# Changes to a minibinder against ribosomal RNA small subunit methyltransferase G

Target, from Enterobacterales: MEQSIQPDVSAGSQRNVGTPYSRQHSRCAVSSGTAFIDVGTGPGLPGIPLAIVLPDAHFTLLDSLGKRVRFLRQVQHELKLENITPVQSRVEAYPSEPPFDGVISRAFASLNDMVSWCHHLPGEKGRFYALKGQLPGDEIASLPDNFSVESVEKLRVPQLEGERHLVIIKSNKV

Starting binder: DFERFRRLREPVAKYLVKHLAPVLAEFIFDDDEREEYVERLMRRFERRPDRYFRLLERFMEENGDEVDEDDEELLRRRRR

Predicted structure:
């Protein structure tokens, strides 16, 4: 039952929850090892909420401060989260293998900093997910040639003044 | 200030997850199953995460300046 919903879950719960595309085996099919890293996760934002919503993906929660990582381990224990790995490390010291499908962060001052410090983390098809405040037009123009912006999504948080942006960056490595 | 920061922490996190989770789910499912999966889990998340946010609130209260400075910095200085 580890992470995939075989007959023991997909048959029963799928039909009772009224999912329109539900089939016998149409549960969230995963266990592919989809893996993300939240660099500079702090007390677990956004990594912990993401791990709760996406139980079929794994989230490495990286921060350099021991007090924060101890809190992340407390959360892991209390909520019995099976899909997170809290790690105390500097990002440049984190191993490049196995690679991640996504590098998530809200902790970098610039997009150039993010890709420069984290370029060893995503795999060939991996992406960077940068959470920025203002639209980072100058930062986008300054990206190194081997990276490109795939999309910029404007986020309007109802209770928060100002703009937020999700910038998705792709490596152009061949 | 402290109460405003506390009031914003959970709704901001939920909003960010609402927009980020579907994008990340593309690595898990194809388009048809992805939307249904994320929508179902988001509804559960909107009703369920009080434990995390209560733990977070307690941690912030117990660890004061170090944690408040980082989180407040992110929330206050997103204008850069």
């Amino acid at each position: 039952m580890e992470q995939s919903i075989q007959p023991d879950v997909s048959a029963g719960s799928q039909r009772n929850v009224g999912t329109p595309y539900s089939r016998q085996h149409s549960r969230c099919a995963v266990s592919s090892g989809t893996a993300f890293i939240d660099v500079g996760t702090g007390p677990g934002l956004p990594g912990i909420p993401l791990a709760i919503v996406l139980p079929d993906a794994h989230f490495t929660l990286l921060d350099s401060l021991g007090k924060r990582v101890r809190f992340l381990r407390q959360v892991q224990h209390e909520l019995k989260l099976e899909n997170i790995t809290p790690v105390q490390s500097r990002v440049e010291a984190y191993p490049s293998e196995p690679p991640f499908d996504g590098v998530i962060s809200r902790a970098f001052a610039s997009l150039n900093d993010m890709v420069s410090w984290c370029h060893h983390l995503p795999g060939e098809k991996g992406r960077f997910y940068a959470l920025k405040g203002q639209l980072p037009g100058d930062e986008i123009a300054s990206l190194p040639d081997n990276f490109s912006v795939e999309s910029v999504e404007k986020l309007r948080v109802p209770q928060l003044e100002g703009e937020r942006h999700l910038v998705i960056i792709k490596s152009n490595k061949v | 200030d402290f109460e405003r920061f506390r009031r914003l922490r959970e709704p901001v996190a939920k909003y960010l997850v609402k927009h980020l989770a579907p994008v990340l789910a593309e690595f898990i499912f194809d388009d048809d199953e992805r939307e249904e999966y994320v929508e179902r889990l988001m509804r559960r998340f909107e009703r369920r995460p009080d434990r995390y946010f209560r733990l977070l609130e307690r941690f912030m209260e117990e660890n004061g300046d170090e944690v408040d400075e980082d989180d407040e910095e992110l929330l206050r200085r997103r204008r850069r």

All structures and binding outcomes were computed, and none were measured.

## Trial 1: Y37I

Y37, in binder helix 2, hydrogen-bonded to target D56. Relative to the starting design, the first reference, Y37I made the predicted interaction neither stronger nor weaker. I37 had no persistent contact, but the binder shifted and its I28 reached target L54, possibly offsetting the loss.

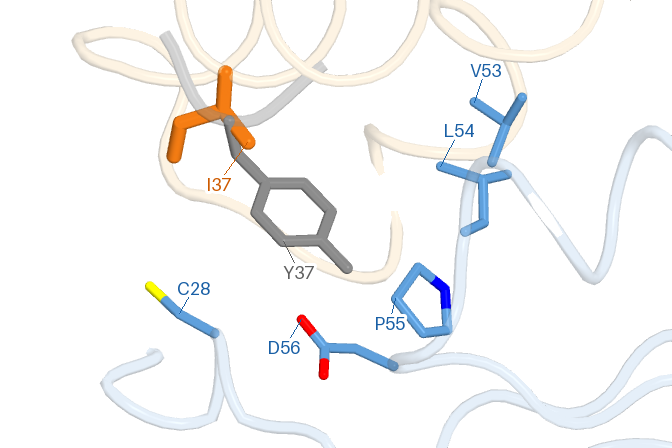
Y37I near target P55 and D56, with the old side chain gray, the new one orange and target residues blue. In every panel, a dashed line is a polar contact in that particular model; the description keeps to bonds found in a majority of the models.

## Trial 2: Y52T

Y52, in binder helix 3, lay against target L45, I48, P49, F71 and V75 and hydrogen-bonded to the P43 backbone. If Y52T was introduced, binding was predicted to weaken greatly. The binder moved, and T52 touched only target I52. Threonine was probably too short to fill this hydrophobic site or reach the backbone.

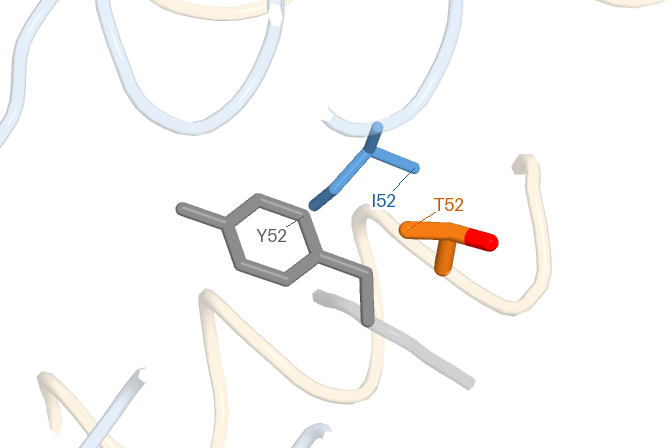
Y52T near target I52, with the old binder overlaid on the new pose.

## Trial 3: L55I

L55, in binder helix 3, contacted target F71, V75 and E78. The L55I variant, modelled in complex with the target, seemed to bind about as well as the reference. In a shifted pose, I55 traded target V75 for L79, suggesting that either hydrophobic isomer could cover this helical surface.

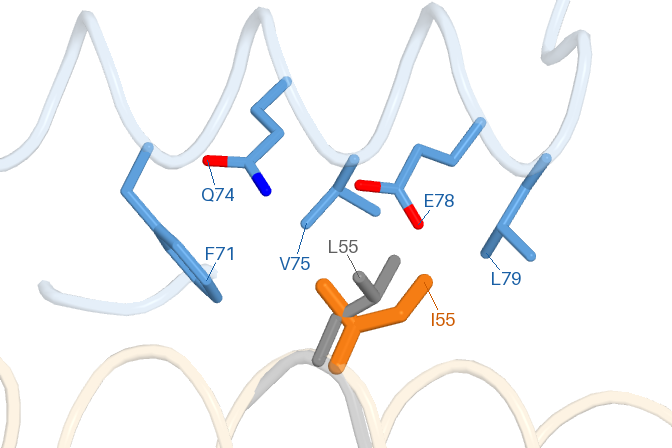
L55I beside target F71, V75, E78 and L79.

## Trial 4: L41H

L41, in binder helix 2, rested on target V53 and P55. Introducing L41H increased the predicted affinity, and this variant became the reference. H41 kept both partners, while the binder shifted, bringing its Y37 against target P55 and breaking the bond from its R51 to the target E78 backbone. The flat histidine ring may have seated helix 2 better.

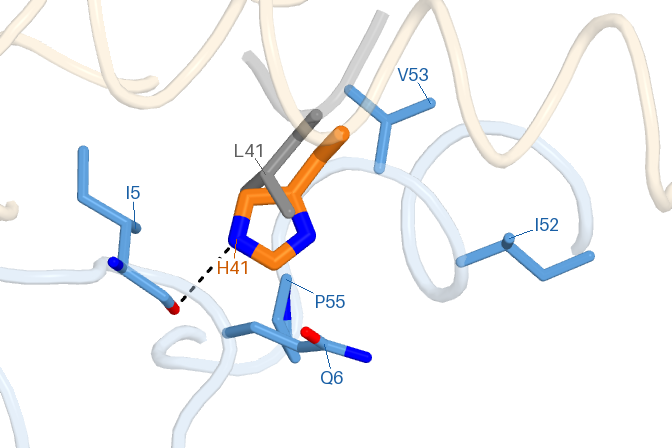
L41H beside target V53 and P55.

## Trial 5: L20Q

L20, in binder helix 1, sat among target L50, Y129, L131 and L166. When L20Q was introduced into the reference, predicted binding was greatly weakened. Q20 found no stable partner, and binder P11 and V12 lost target Q159 and L160 as the pose changed. A polar amide was probably costly to bury in this hydrophobic pocket.

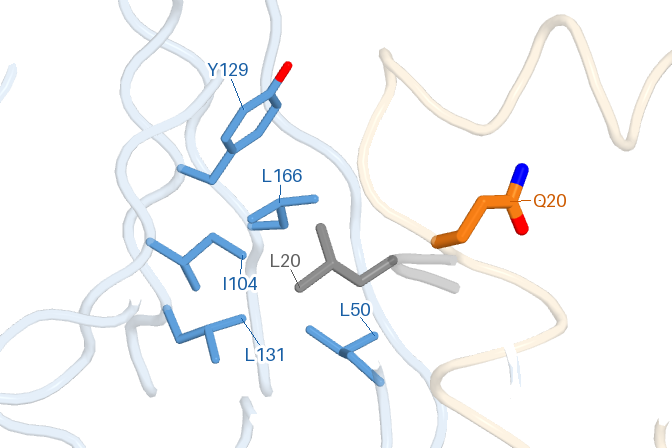
L20Q with target L50, Y129, L131 and L166.

## Trial 6: F27E+Y37R

Binder F27, in helix 1, touched target T34, F36 and D101, while binder Y37 now lay along L54, P55 and D56, hydrogen-bonding to the D56 side chain and backbone. Where F27E+Y37R was made, predicted affinity was preserved. E27 kept a backbone bond to target T34 and added a salt bridge to R127 and a hydrogen bond to Y129. R37 only grazed target D56. Gains and losses may have cancelled.

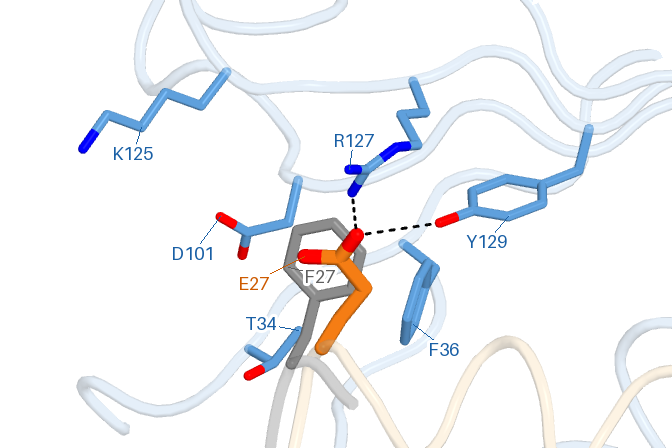
F27E among target T34, F36, R127 and Y129.

## Trial 7: R51N+L75F

In binder helix 3, R51 formed a salt bridge with target E78, and L75 had no regular partner. Relative to the reference, R51N+L75F made the predicted interaction neither stronger nor weaker. N51 touched target L79 and F75 brushed R106, suggesting that the salt bridge was dispensable.

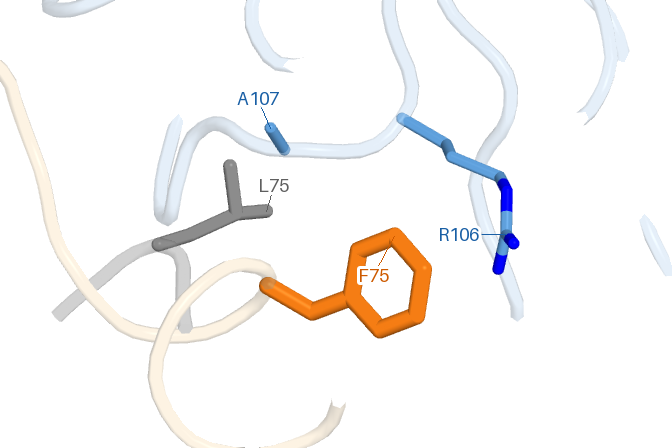
L75F near target R106 and A107, with the old binder overlaid on the new pose.

## Trial 8: F45L

F45, in binder helix 2, covered target P49, I52 and V53. If F45L was introduced, binding was expected to stay about the same. L45 in the binder kept these partners, so the patch apparently did not require an aromatic ring.

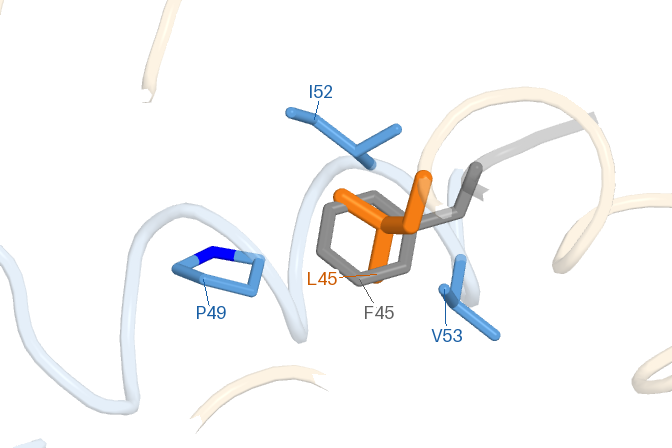
F45L against target P49, I52 and V53.

## Trial 9: D68N

D68, in binder helix 3, made marginal contact with target R106. The modelled D68N variant was seemingly no different as a binder. N68 was equally peripheral, so the negative charge had probably contributed little.

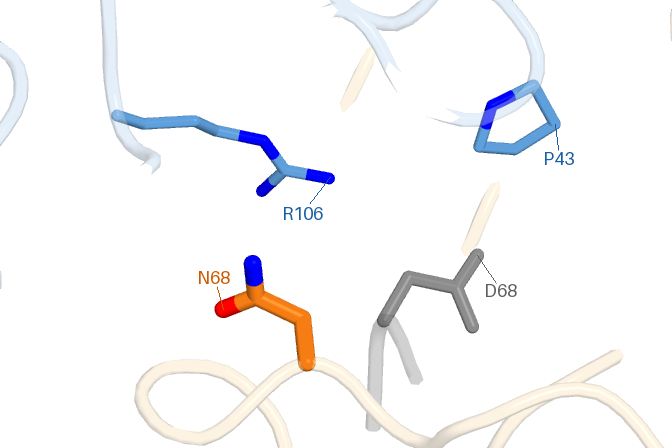
D68N near target P43 and R106.

## Trial 10: Y37F

Binder Y37 lay along target L54, P55 and D56 and hydrogen-bonded to D56. Introducing Y37F decreased the predicted affinity. Without the hydroxyl, F37 retained only target P55. The lost bonds were the likely cause. Y37I may have been tolerated because the tyrosine was less engaged before L41H.

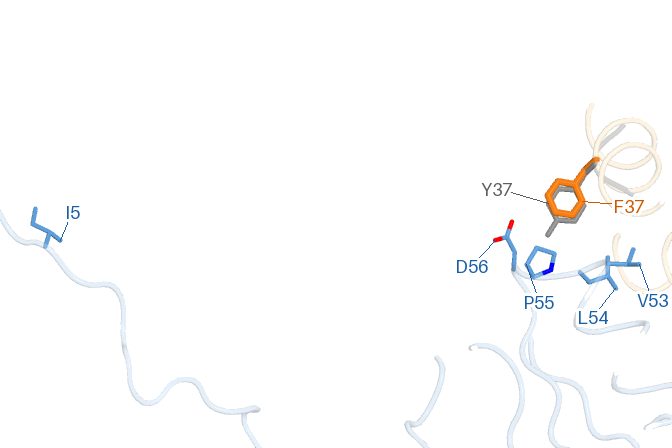
Y37F beside target L54, P55 and D56.

## Trial 11: Y37R+Y52E

Binder Y37 held the target's L54–D56 loop, and binder Y52 occupied the hydrophobic site around I48, P49 and F71. When Y37R+Y52E was introduced, predicted binding was greatly weakened. No reliable pose emerged, so new contacts could not be assigned. Burying a charge at position 52 was a plausible cause, consistent with Y52T, but Y52E was not isolated.

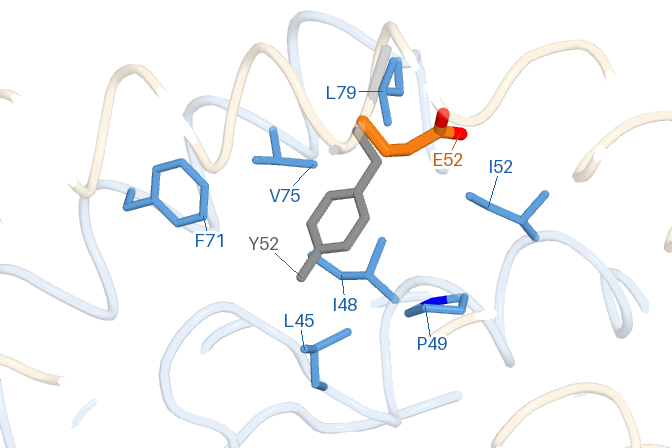
Y52E with target L45, I48, P49, F71 and V75.

## Trial 12: K14L+V17T

In binder helix 1, K14 had no lasting target contact, and V17 touched target P49, L50 and V53. Where K14L+V17T was made, predicted affinity climbed, and both changes joined L41H in the reference. L14 remained unengaged, and T17 kept the valine's partners. The pose shifted, with binder V12 gaining target V157, R51 losing its salt bridge to target E78, and Y52 losing target F71. These contacts did not clearly explain the gain, and neither change could be credited alone.

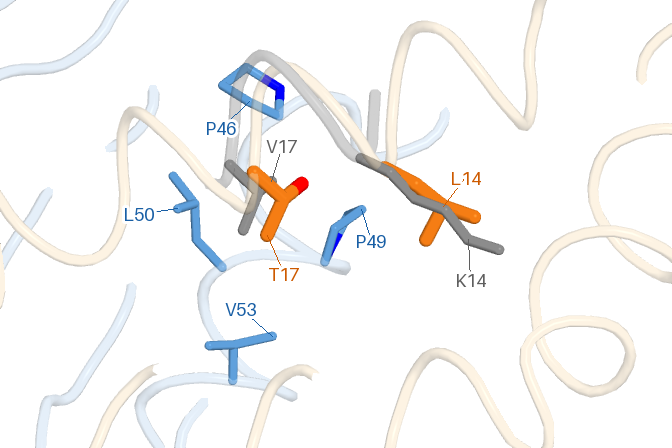
K14L+V17T with target P46, P49, L50 and V53.

## Trial 13: Y37R

Binder Y37 still lay along the target's L54–D56 loop, hydrogen-bonded to D56. Relative to the new reference, Y37R made the predicted interaction weaker. Despite its complementary charge, R37 scarcely reached target D56 and apparently could not replace the ring and hydroxyl. Its tolerance in trial 6 may have depended on F27E or the earlier reference.

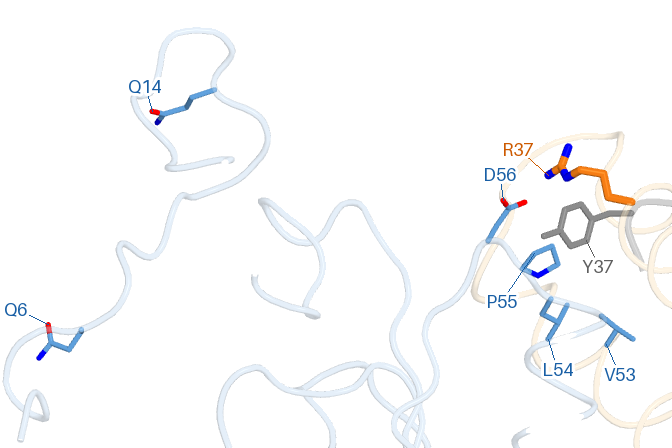
Y37R beside target L54, P55 and D56.

## Trial 14: L16G

L16, in binder helix 1, lightly touched target L155 and V157. If L16G was introduced, binding was predicted to weaken. G16 made no persistent contact, binder V12 lost target V157, and binder Y15 lost its bond to the target R156 backbone. Glycine favors helices poorly and may have loosened this segment, despite some new contacts nearby.

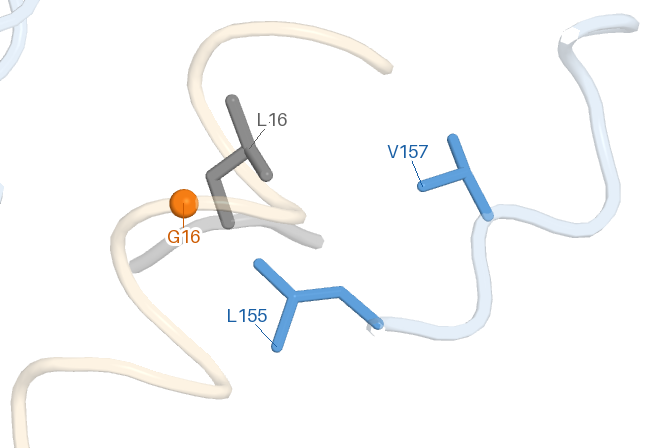
L16G near target L155 and V157.

## Trial 15: F27E+E73R

Binder F27 contacted target T34, F36 and D101, whereas E73, in binder helix 3, had no regular partner. The modelled F27E+E73R variant seemed to bind no differently from the reference. E27 again engaged target R127 and Y129, while R73 skimmed R106 and F108. Polar bonds may have compensated for the lost aromatic packing.

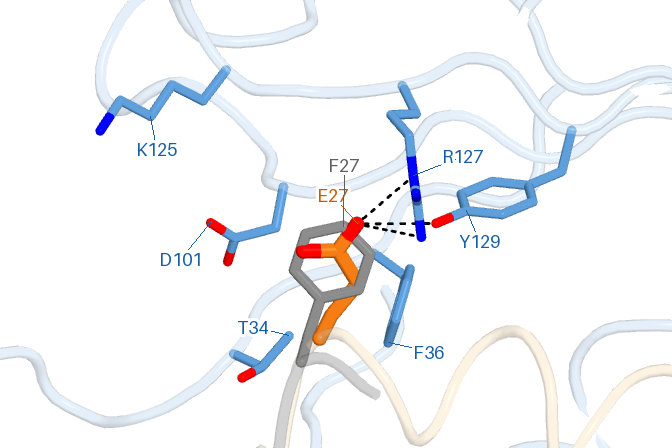
F27E with target F36, D101, R127 and Y129.

## Trial 16: R51N

Binder R51 now touched only target L79. Introducing R51N left the predicted affinity essentially unchanged. N51 kept that contact, and the charge probably mattered little with the salt bridge already gone.

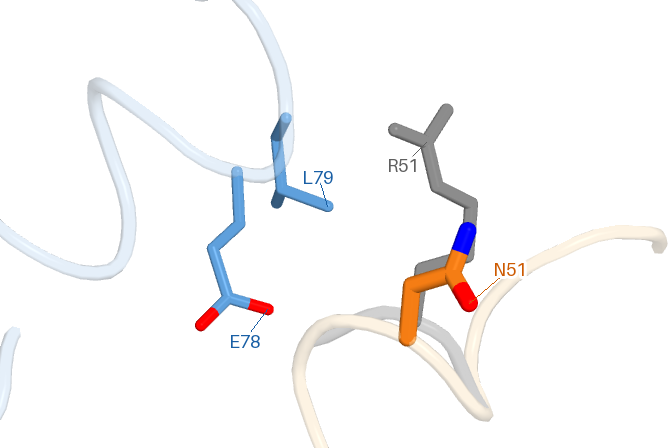
R51N beside target E78 and L79.

## Trial 17: R77K

R77, in binder helix 3, had no sustained target contact. When R77K was introduced, predicted binding was left essentially unchanged. K77 also stayed clear of the target and conserved the charge, which likely explained the tolerance.

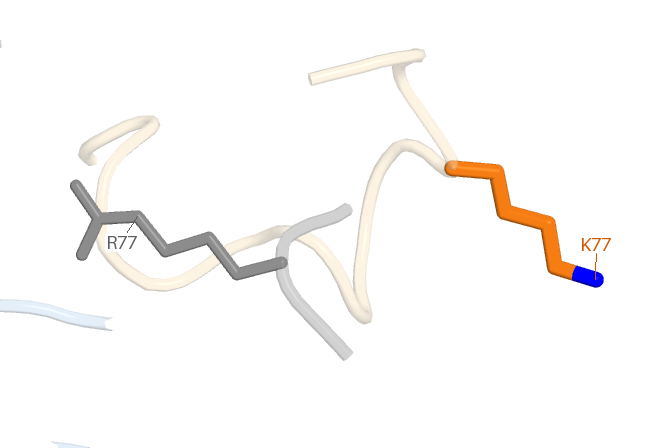
R77K with the old binder overlaid on the new pose and no target residue close enough to show.

## Trial 18: F27E+I28R

In binder helix 1, F27 contacted target T34, F36 and D101, and I28 contacted T34, D56 and A57. Where F27E+I28R was made, predicted affinity slipped. E27 formed the salt bridge to target R127 but lacked the T34 backbone bond, and R28 hardly touched T34. Since F27E had been tolerated in other pairs, losing both neighboring hydrophobic side chains may have loosened this end of the helix.

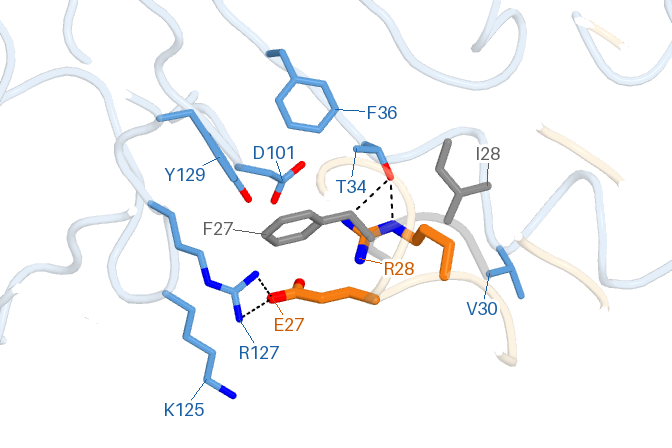
F27E+I28R with target T34, F36, D101 and R127.

## Final design

The best design carried K14L+V17T+L41H. It had a confidently modelled interface and was predicted to bind far better than the starting design.

Final binder: DFERFRRLREPVALYLTKHLAPVLAEFIFDDDEREEYVERHMRRFERRPDRYFRLLERFMEENGDEVDEDDEELLRRRRR

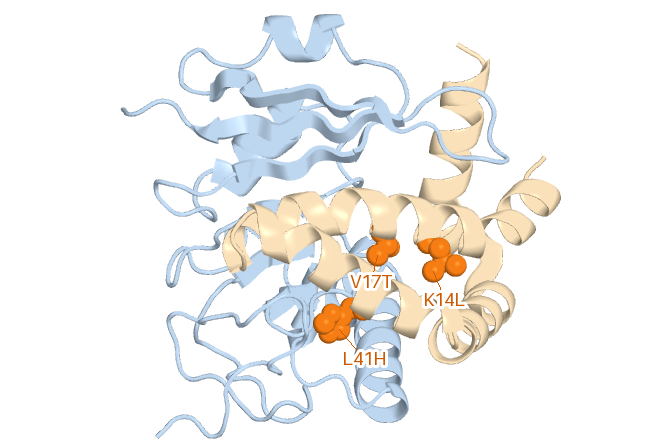
The final complex, with the target pale blue, the binder pale orange and the changed side chains as orange spheres.

## What the predictions favored

The predictions favored large hydrophobic side chains at two binder anchors: leucine at 20, against target L50, L131 and L166, and tyrosine at 52, against target L45, I48 and P49 with a bond to the P43 backbone. Binder L24 also lay in a hydrophobic site but was not varied.

Along the target's V53–D56 stretch, they favored histidine at binder position 41 and, alongside it, tyrosine at 37 to hydrogen-bond to D56. In binder helix 1, L14 and T17 were favored as a pair. Positions 45 and 55 accepted similar hydrophobic residues, while 51, 68 and 77 tolerated the polar substitutions tried.

Glutamate at binder position 27 made new polar bonds, but no variant carrying it improved predicted binding. The predictions argued against polar or small replacements at the anchors, phenylalanine or arginine at 37, glycine at 16, and charged residues at 27 and 28 together.